Biochemist: The minibinder covers a patch of the YjcQ protein where helices and loops form a hydrophobic surface edged with charged residues.

The target sequence is MNIKDQLRKNKFIKNNGAVIRAINLLRTDYVNLVDVTAALEPQIAENEALDSLNYLLEGGYIRLVKIRSEQAVECIGDDYTQLAGKLTAKGIQLVNGAIEDPCIDL

The starting binder is RRRTRRSHARRFLRRAFRKLKDGKIFGEDAVEDVMTIFENLLNSDDDEDFSFDDDDDDEARSAFRYYESYGTDNTSEADKIFEKIEKK

The two are predicted to dock like this:
Amino acid sequence: MNIKDQLRKNKFIKNNGAVIRAINLLRTDYVNLVDVTAALEPQIAENEALDSLNYLLEGGYIRLVKIRSEQAVECIGDDYTQLAGKLTAKGIQLVNGAIEDPCIDL
Amino acid sequence: RRRTRRSHARRFLRRAFRKLKDGKIFGEDAVEDVMTIFENLLNSDDDEDFSFDDDDDDEARSAFRYYESYGTDNTSEADKIFEKIEKK
Repeated sequence: MNIKDQLRKNKFIKNNGAVIRAINLLRTDYVNLVDVTAALEPQIAENEALDSLNYLLEGGYIRLVKIRSEQAVECIGDDYTQLAGKLTAKGIQLVNGAIEDPCIDL
Repeated sequence: RRRTRRSHARRFLRRAFRKLKDGKIFGEDAVEDVMTIFENLLNSDDDEDFSFDDDDDDEARSAFRYYESYGTDNTSEADKIFEKIEKK
């Protein structure tokens, strides 16, 4: 049994919850992704936070825009520091407990 | 890069405390989430102390103190945390 793999999976699940809860605190606005990752850096490494942001995007829980143009984007791409995110209605349902995701520990 | 990261973290927290103060988010869960992020940043002993540096600090302090008394019984603890933020 590989305990390191289990700890890694559990950390990912907890990270996903921490990231979406952070975005939910500012939920009426788009939030610069770099502000989210920096605020969580003591407990979540930047690359781990990006993995979580990608999961939340793919799951439909957040939507992304370019900060300057406000153009919607479908992936994080090369430079996430130019992006802001906001909860979708599905993301709001999740944080309010109306739906569940087994990979997100709220 | 490190100082830029701290500026982004401060901006996040200022906005979160502002929303708490303005009543745009509320409840014990939101206060707890903001306080957890803030405490982790205070206890992060990398290279520099986390601090607020401008007029937004007074607003954050007011919102924190209000919600500290609303969600906890220790207002003096909130004062200690804000004093640590303001010191360099």

Structural biologist: All the structures and binding effects here come from prediction, not laboratory measurement.

Biochemist: The first step is F12L, in the binder's first helix. What happens?

Structural biologist: Predicted affinity falls sharply. The phenylalanine nestles among the target's A22, L25, L26, V31, D35, V36 and A39, while leucine reaches only L26 and D35. The pocket seems to need the large ring.

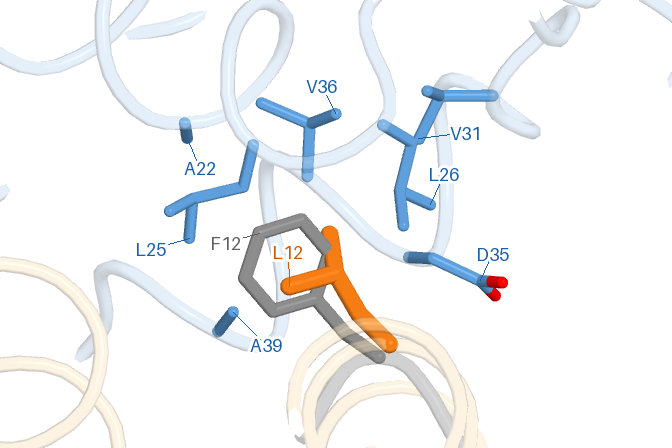
The binder's F12L among target residues including L25, L26, D35 and A39, with the old side chain gray, the new one orange and the target blue. These views use one predicted model apiece and draw its polar contacts as dashes; a bond that most other predictions lack is treated as absent in the text.

Biochemist: What about K19E/L41I, with one swap in each helix?

Structural biologist: The pair ranks lower in the calculation. Glutamate keeps lysine's hydrogen bond to target T28 but loses the contact with L26 and the salt bridge to D29, whose charge it now shares. Isoleucine touches target A39 but lets go of P42. Either swap could be responsible.

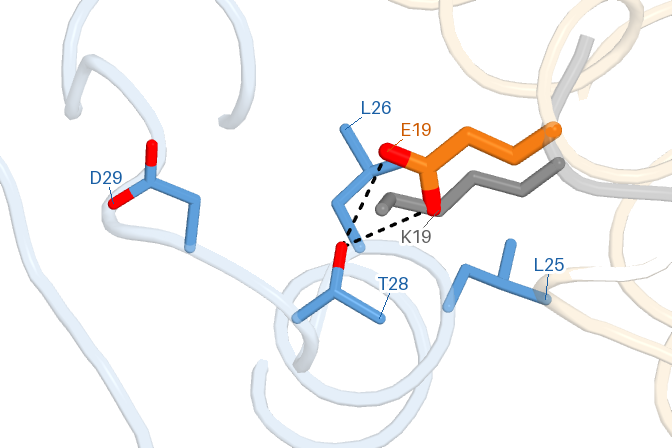
The binder's K19E near target L26, T28 and D29.

Biochemist: And A16G, in the first helix?

Structural biologist: That is a predicted loss. Both residues only graze target L26, so the local contacts don't explain it. Glycine may loosen the helix.

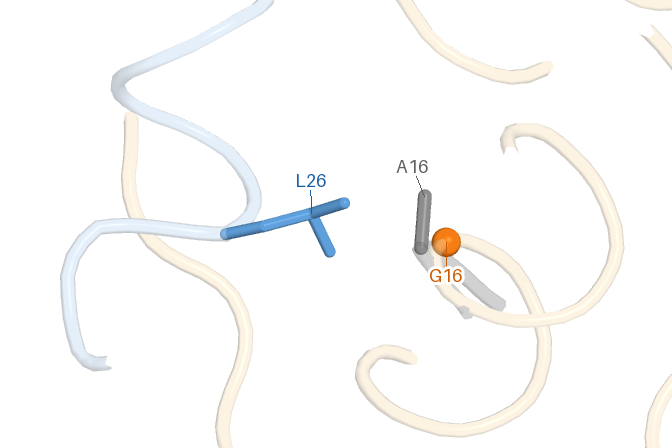
The binder's A16G beside target L26.

Biochemist: How does L41I do alone?

Structural biologist: It is disfavored by the calculation. Leucine rests against target A39 and P42, whereas isoleucine makes no lasting contact, and the binder's I37 also slips off target A39 and L40. Branching close to the backbone may fit poorly here.

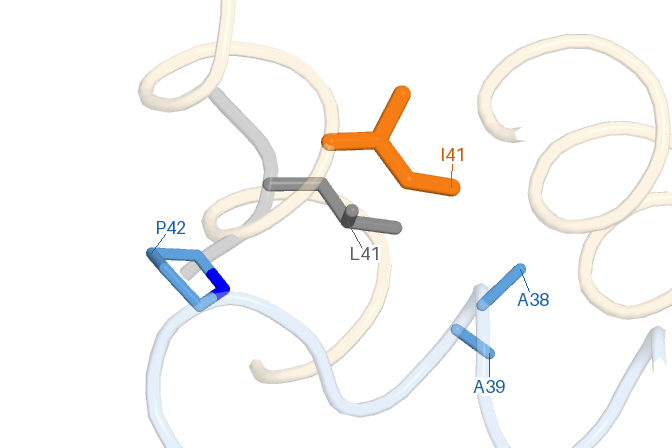
The binder's L41I near target A38, A39 and P42.

Biochemist: What does R5H do in the first helix?

Structural biologist: Predicted affinity hardly moves. Arginine hydrogen-bonds to target T37 and Y80, forms salt bridges with E41 and E46, and touches A38. Histidine merely leans on A38 and E41. Those polar links may add little net benefit, since they compete with water.

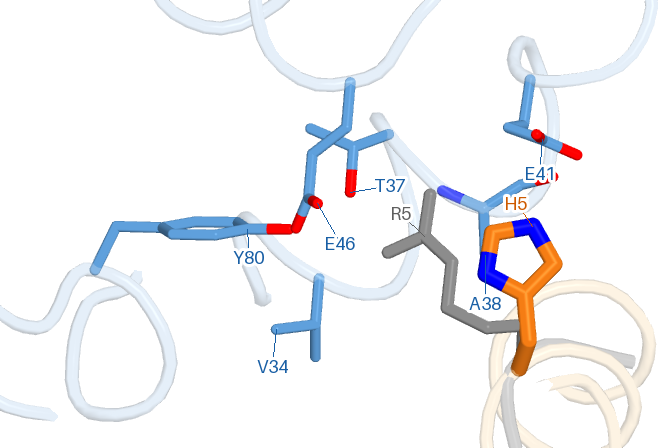
The binder's R5H near target T37, A38, E41, E46 and Y80.

Biochemist: And N40S, in the second helix?

Structural biologist: It ranks about level with the running best. Serine gives up asparagine's hydrogen bond to target Q43 but still touches P42 and Q43, which appears to suffice.

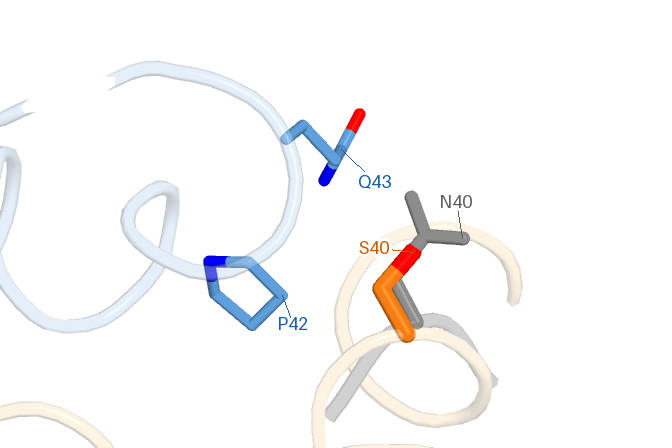
The binder's N40S beside target P42 and Q43.

Biochemist: Back in the first helix, what about A9N?

Structural biologist: A large predicted loss. Alanine sits against target A38, and with asparagine the complex has no reliable modelled arrangement. I infer that the space is too tight for a bigger, polar group.

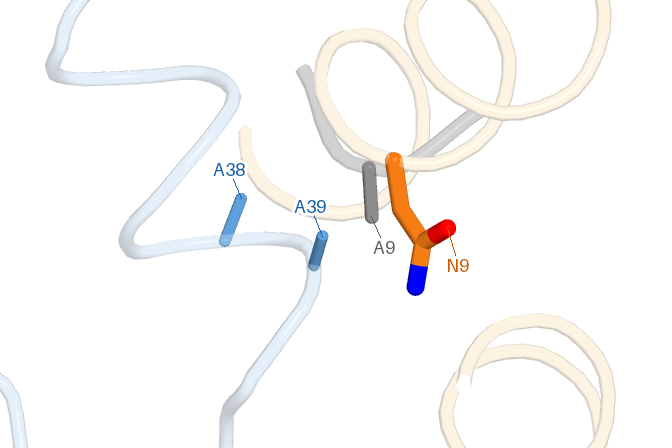
The binder's A9N facing target A38 and A39.

Biochemist: What comes of R11Q?

Structural biologist: Predicted affinity is essentially unchanged. Arginine's salt bridge to target D35 gives way to a glancing touch, so that charge pair looks dispensable.

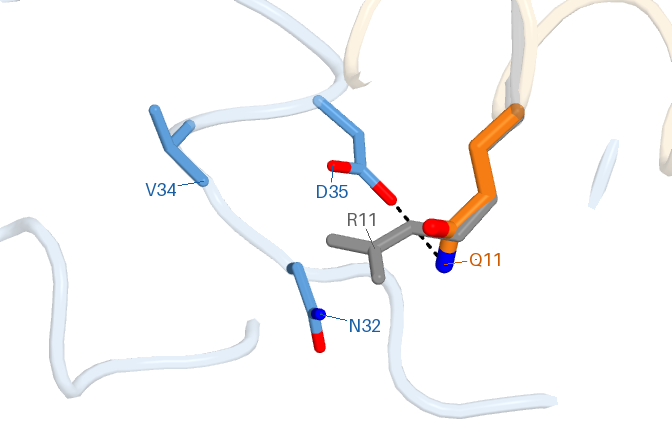
The binder's R11Q near target N32, V34 and D35.

Biochemist: And F12V?

Structural biologist: Predicted affinity is far lower, and the binder can't be placed with confidence. Valine is hydrophobic, but probably much too short to fill the ring's space between target L25, V36 and A39.

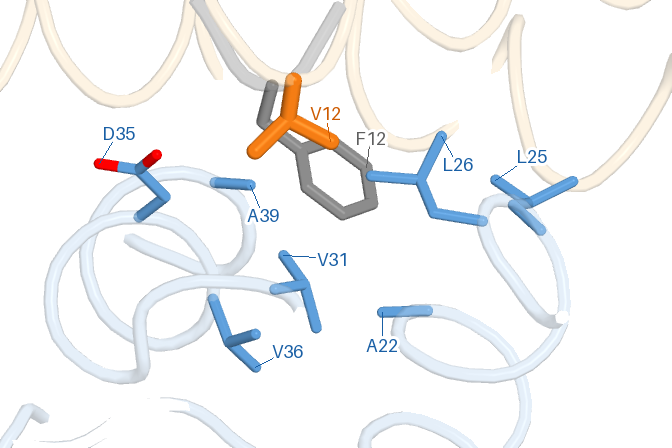
The binder's F12V among target residues including A22, L25, V36 and A39.

Biochemist: How does I37V/L41F fare in the second helix?

Structural biologist: The calculation shows no real preference. Valine keeps isoleucine's contact with target A39 but not L40. Phenylalanine holds neither of leucine's partners, target A39 and P42. The contacts don't explain why this is tolerated.

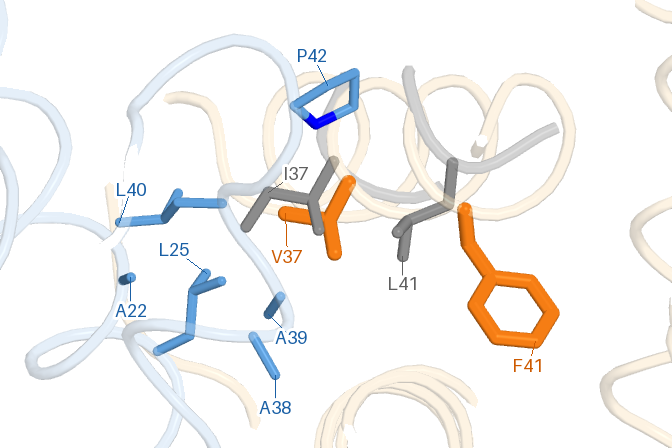
The binder's I37V/L41F near target A39, L40 and P42.

Biochemist: What about L41N?

Structural biologist: Predicted affinity rises, so this becomes the running best. Asparagine preserves leucine's contact with target P42 and hydrogen-bonds to the backbone of A39. Neither isoleucine nor phenylalanine has a side chain that can make that bond, which plausibly explains the gain. The binder's F26 also meets target R27 and T28, though it does so in some variants without a gain too.

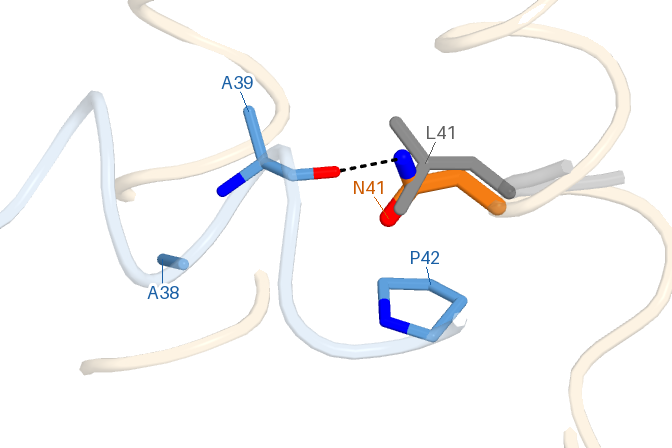
The binder's L41N beside target A39 and P42.

Biochemist: With N41 in place, what does F12K do?

Structural biologist: It is strongly disfavored by the calculation, and no dependable pose emerges. Lysine would put a charge where the ring meets target L25, L26 and V36. Like leucine and valine, it also lacks the broad, flat shape this pocket seems to prefer.

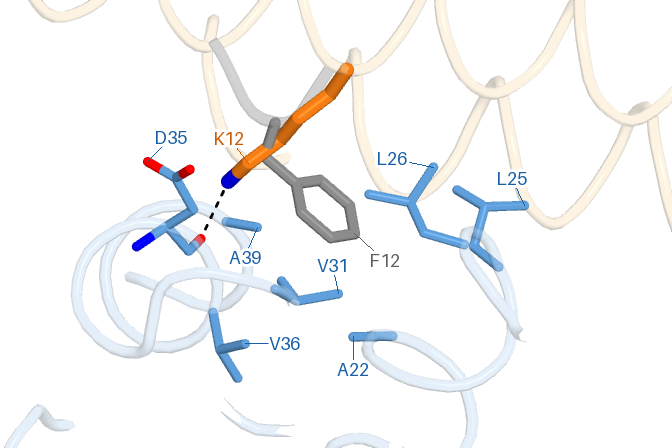
The binder's F12K among target residues including L25, L26, D35 and V36.

Biochemist: And D47E, in a binder loop?

Structural biologist: There is no appreciable predicted change. Neither residue makes lasting contact with the target, and the charge stays the same.

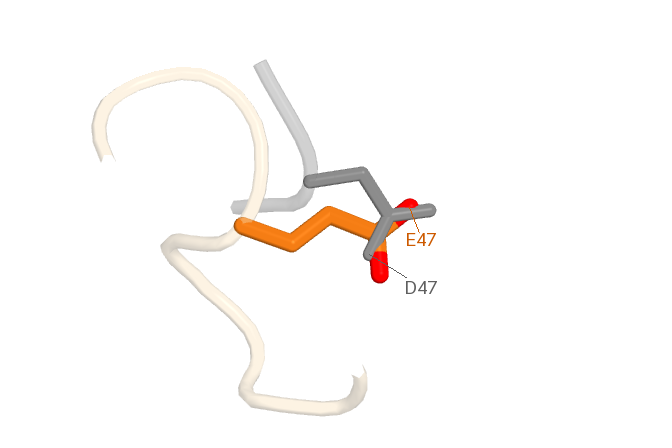
The binder's D47E, with no target residue near enough to draw.

Biochemist: What about F26S/I37W, in the loop between the helices and the second helix?

Structural biologist: Predicted affinity falls steeply. Serine loses phenylalanine's contacts with target R27 and T28. Tryptophan keeps target L40 but trades A39 for A22 and L25, while the binder's N41 leaves target P42. The bulky ring may displace the helix, but the effects of the two swaps can't be separated.

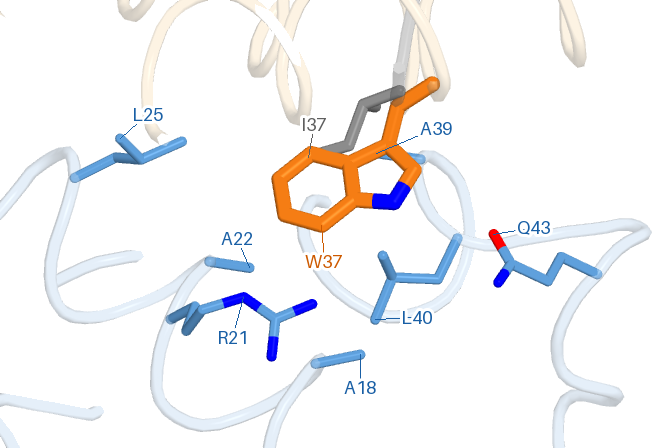
The binder's I37W near target A22, L25, A39 and L40.

Biochemist: And V34L/I37L, both in the second helix?

Structural biologist: A predicted gain, and the new running best, with N41 retained. The partners stay the same: binder position 34 touches target L25, and position 37 touches A39 and L40. Leucine suits helices better than valine or isoleucine and may fit this hydrophobic surface more snugly, though neither swap can be credited alone.

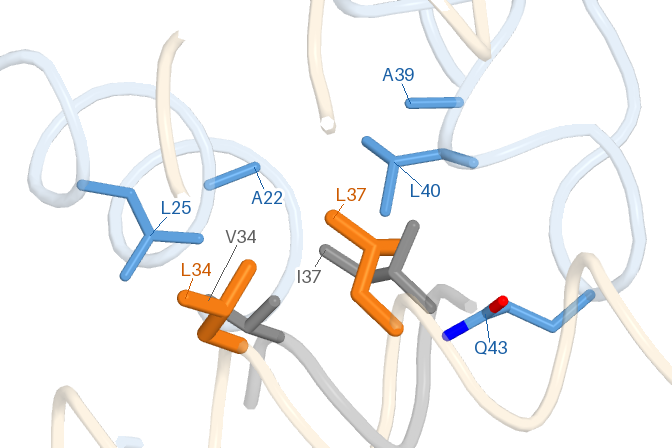
The binder's V34L/I37L near target L25, A39 and L40.

Biochemist: What does A30D do, in that same helix?

Structural biologist: Predicted affinity is lower. Alanine only brushes target N24 and L25. Aspartate gains a salt bridge to target R27, but the binder's F26 loses R27 and T28. The new charge pair may cost more in lost packing than it returns.

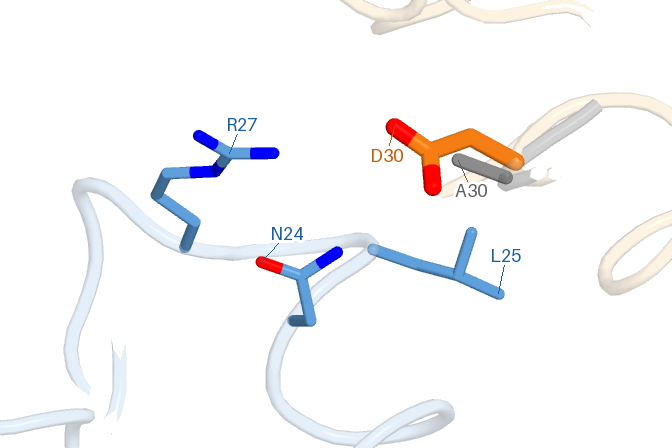
The binder's A30D near target N24, L25 and R27.

Biochemist: Which design is best overall?

Structural biologist: The one carrying V34L/I37L/L41N. Its predicted affinity is higher than the starting binder's, and its interface is modelled with confidence.

Its sequence is RRRTRRSHARRFLRRAFRKLKDGKIFGEDAVEDLMTLFENNLNSDDDEDFSFDDDDDDEARSAFRYYESYGTDNTSEADKIFEKIEKK

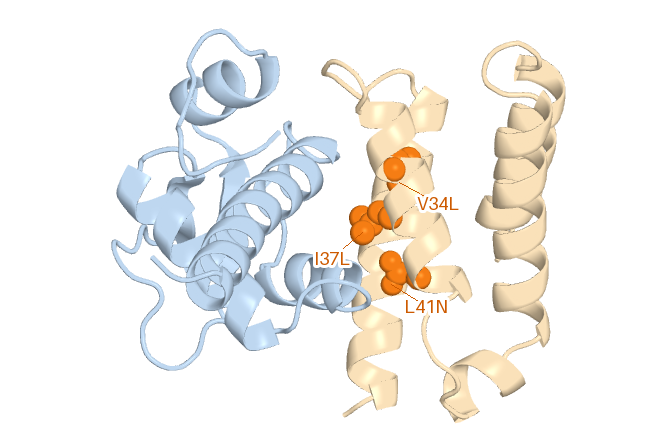
The final complex, with the target pale blue, the binder pale orange and the side chains from V34L/I37L/L41N as orange spheres.

Biochemist: So what does this target want from a binder?

Structural biologist: The predictions favor a hydrophobic center with close-fitting neighbors. Binder position 12 wants phenylalanine in the pocket around target L25, L26, V36 and A39, and position 9 wants a small alanine against target A38. Leucines at binder positions 34 and 37 are favored together, covering target L25, A39 and L40, as is asparagine at 41, bonded to the backbone of target A39.

Around the edge, the binder's R5, R11 and N40 each tolerate the replacement tried, while K19 and F26 are reasonable to keep, though neither is changed alone. The calculations argue against a smaller or charged residue at binder position 12, asparagine at 9, glycine at 16, aspartate at 30, isoleucine at 41, and the combination F26S/I37W.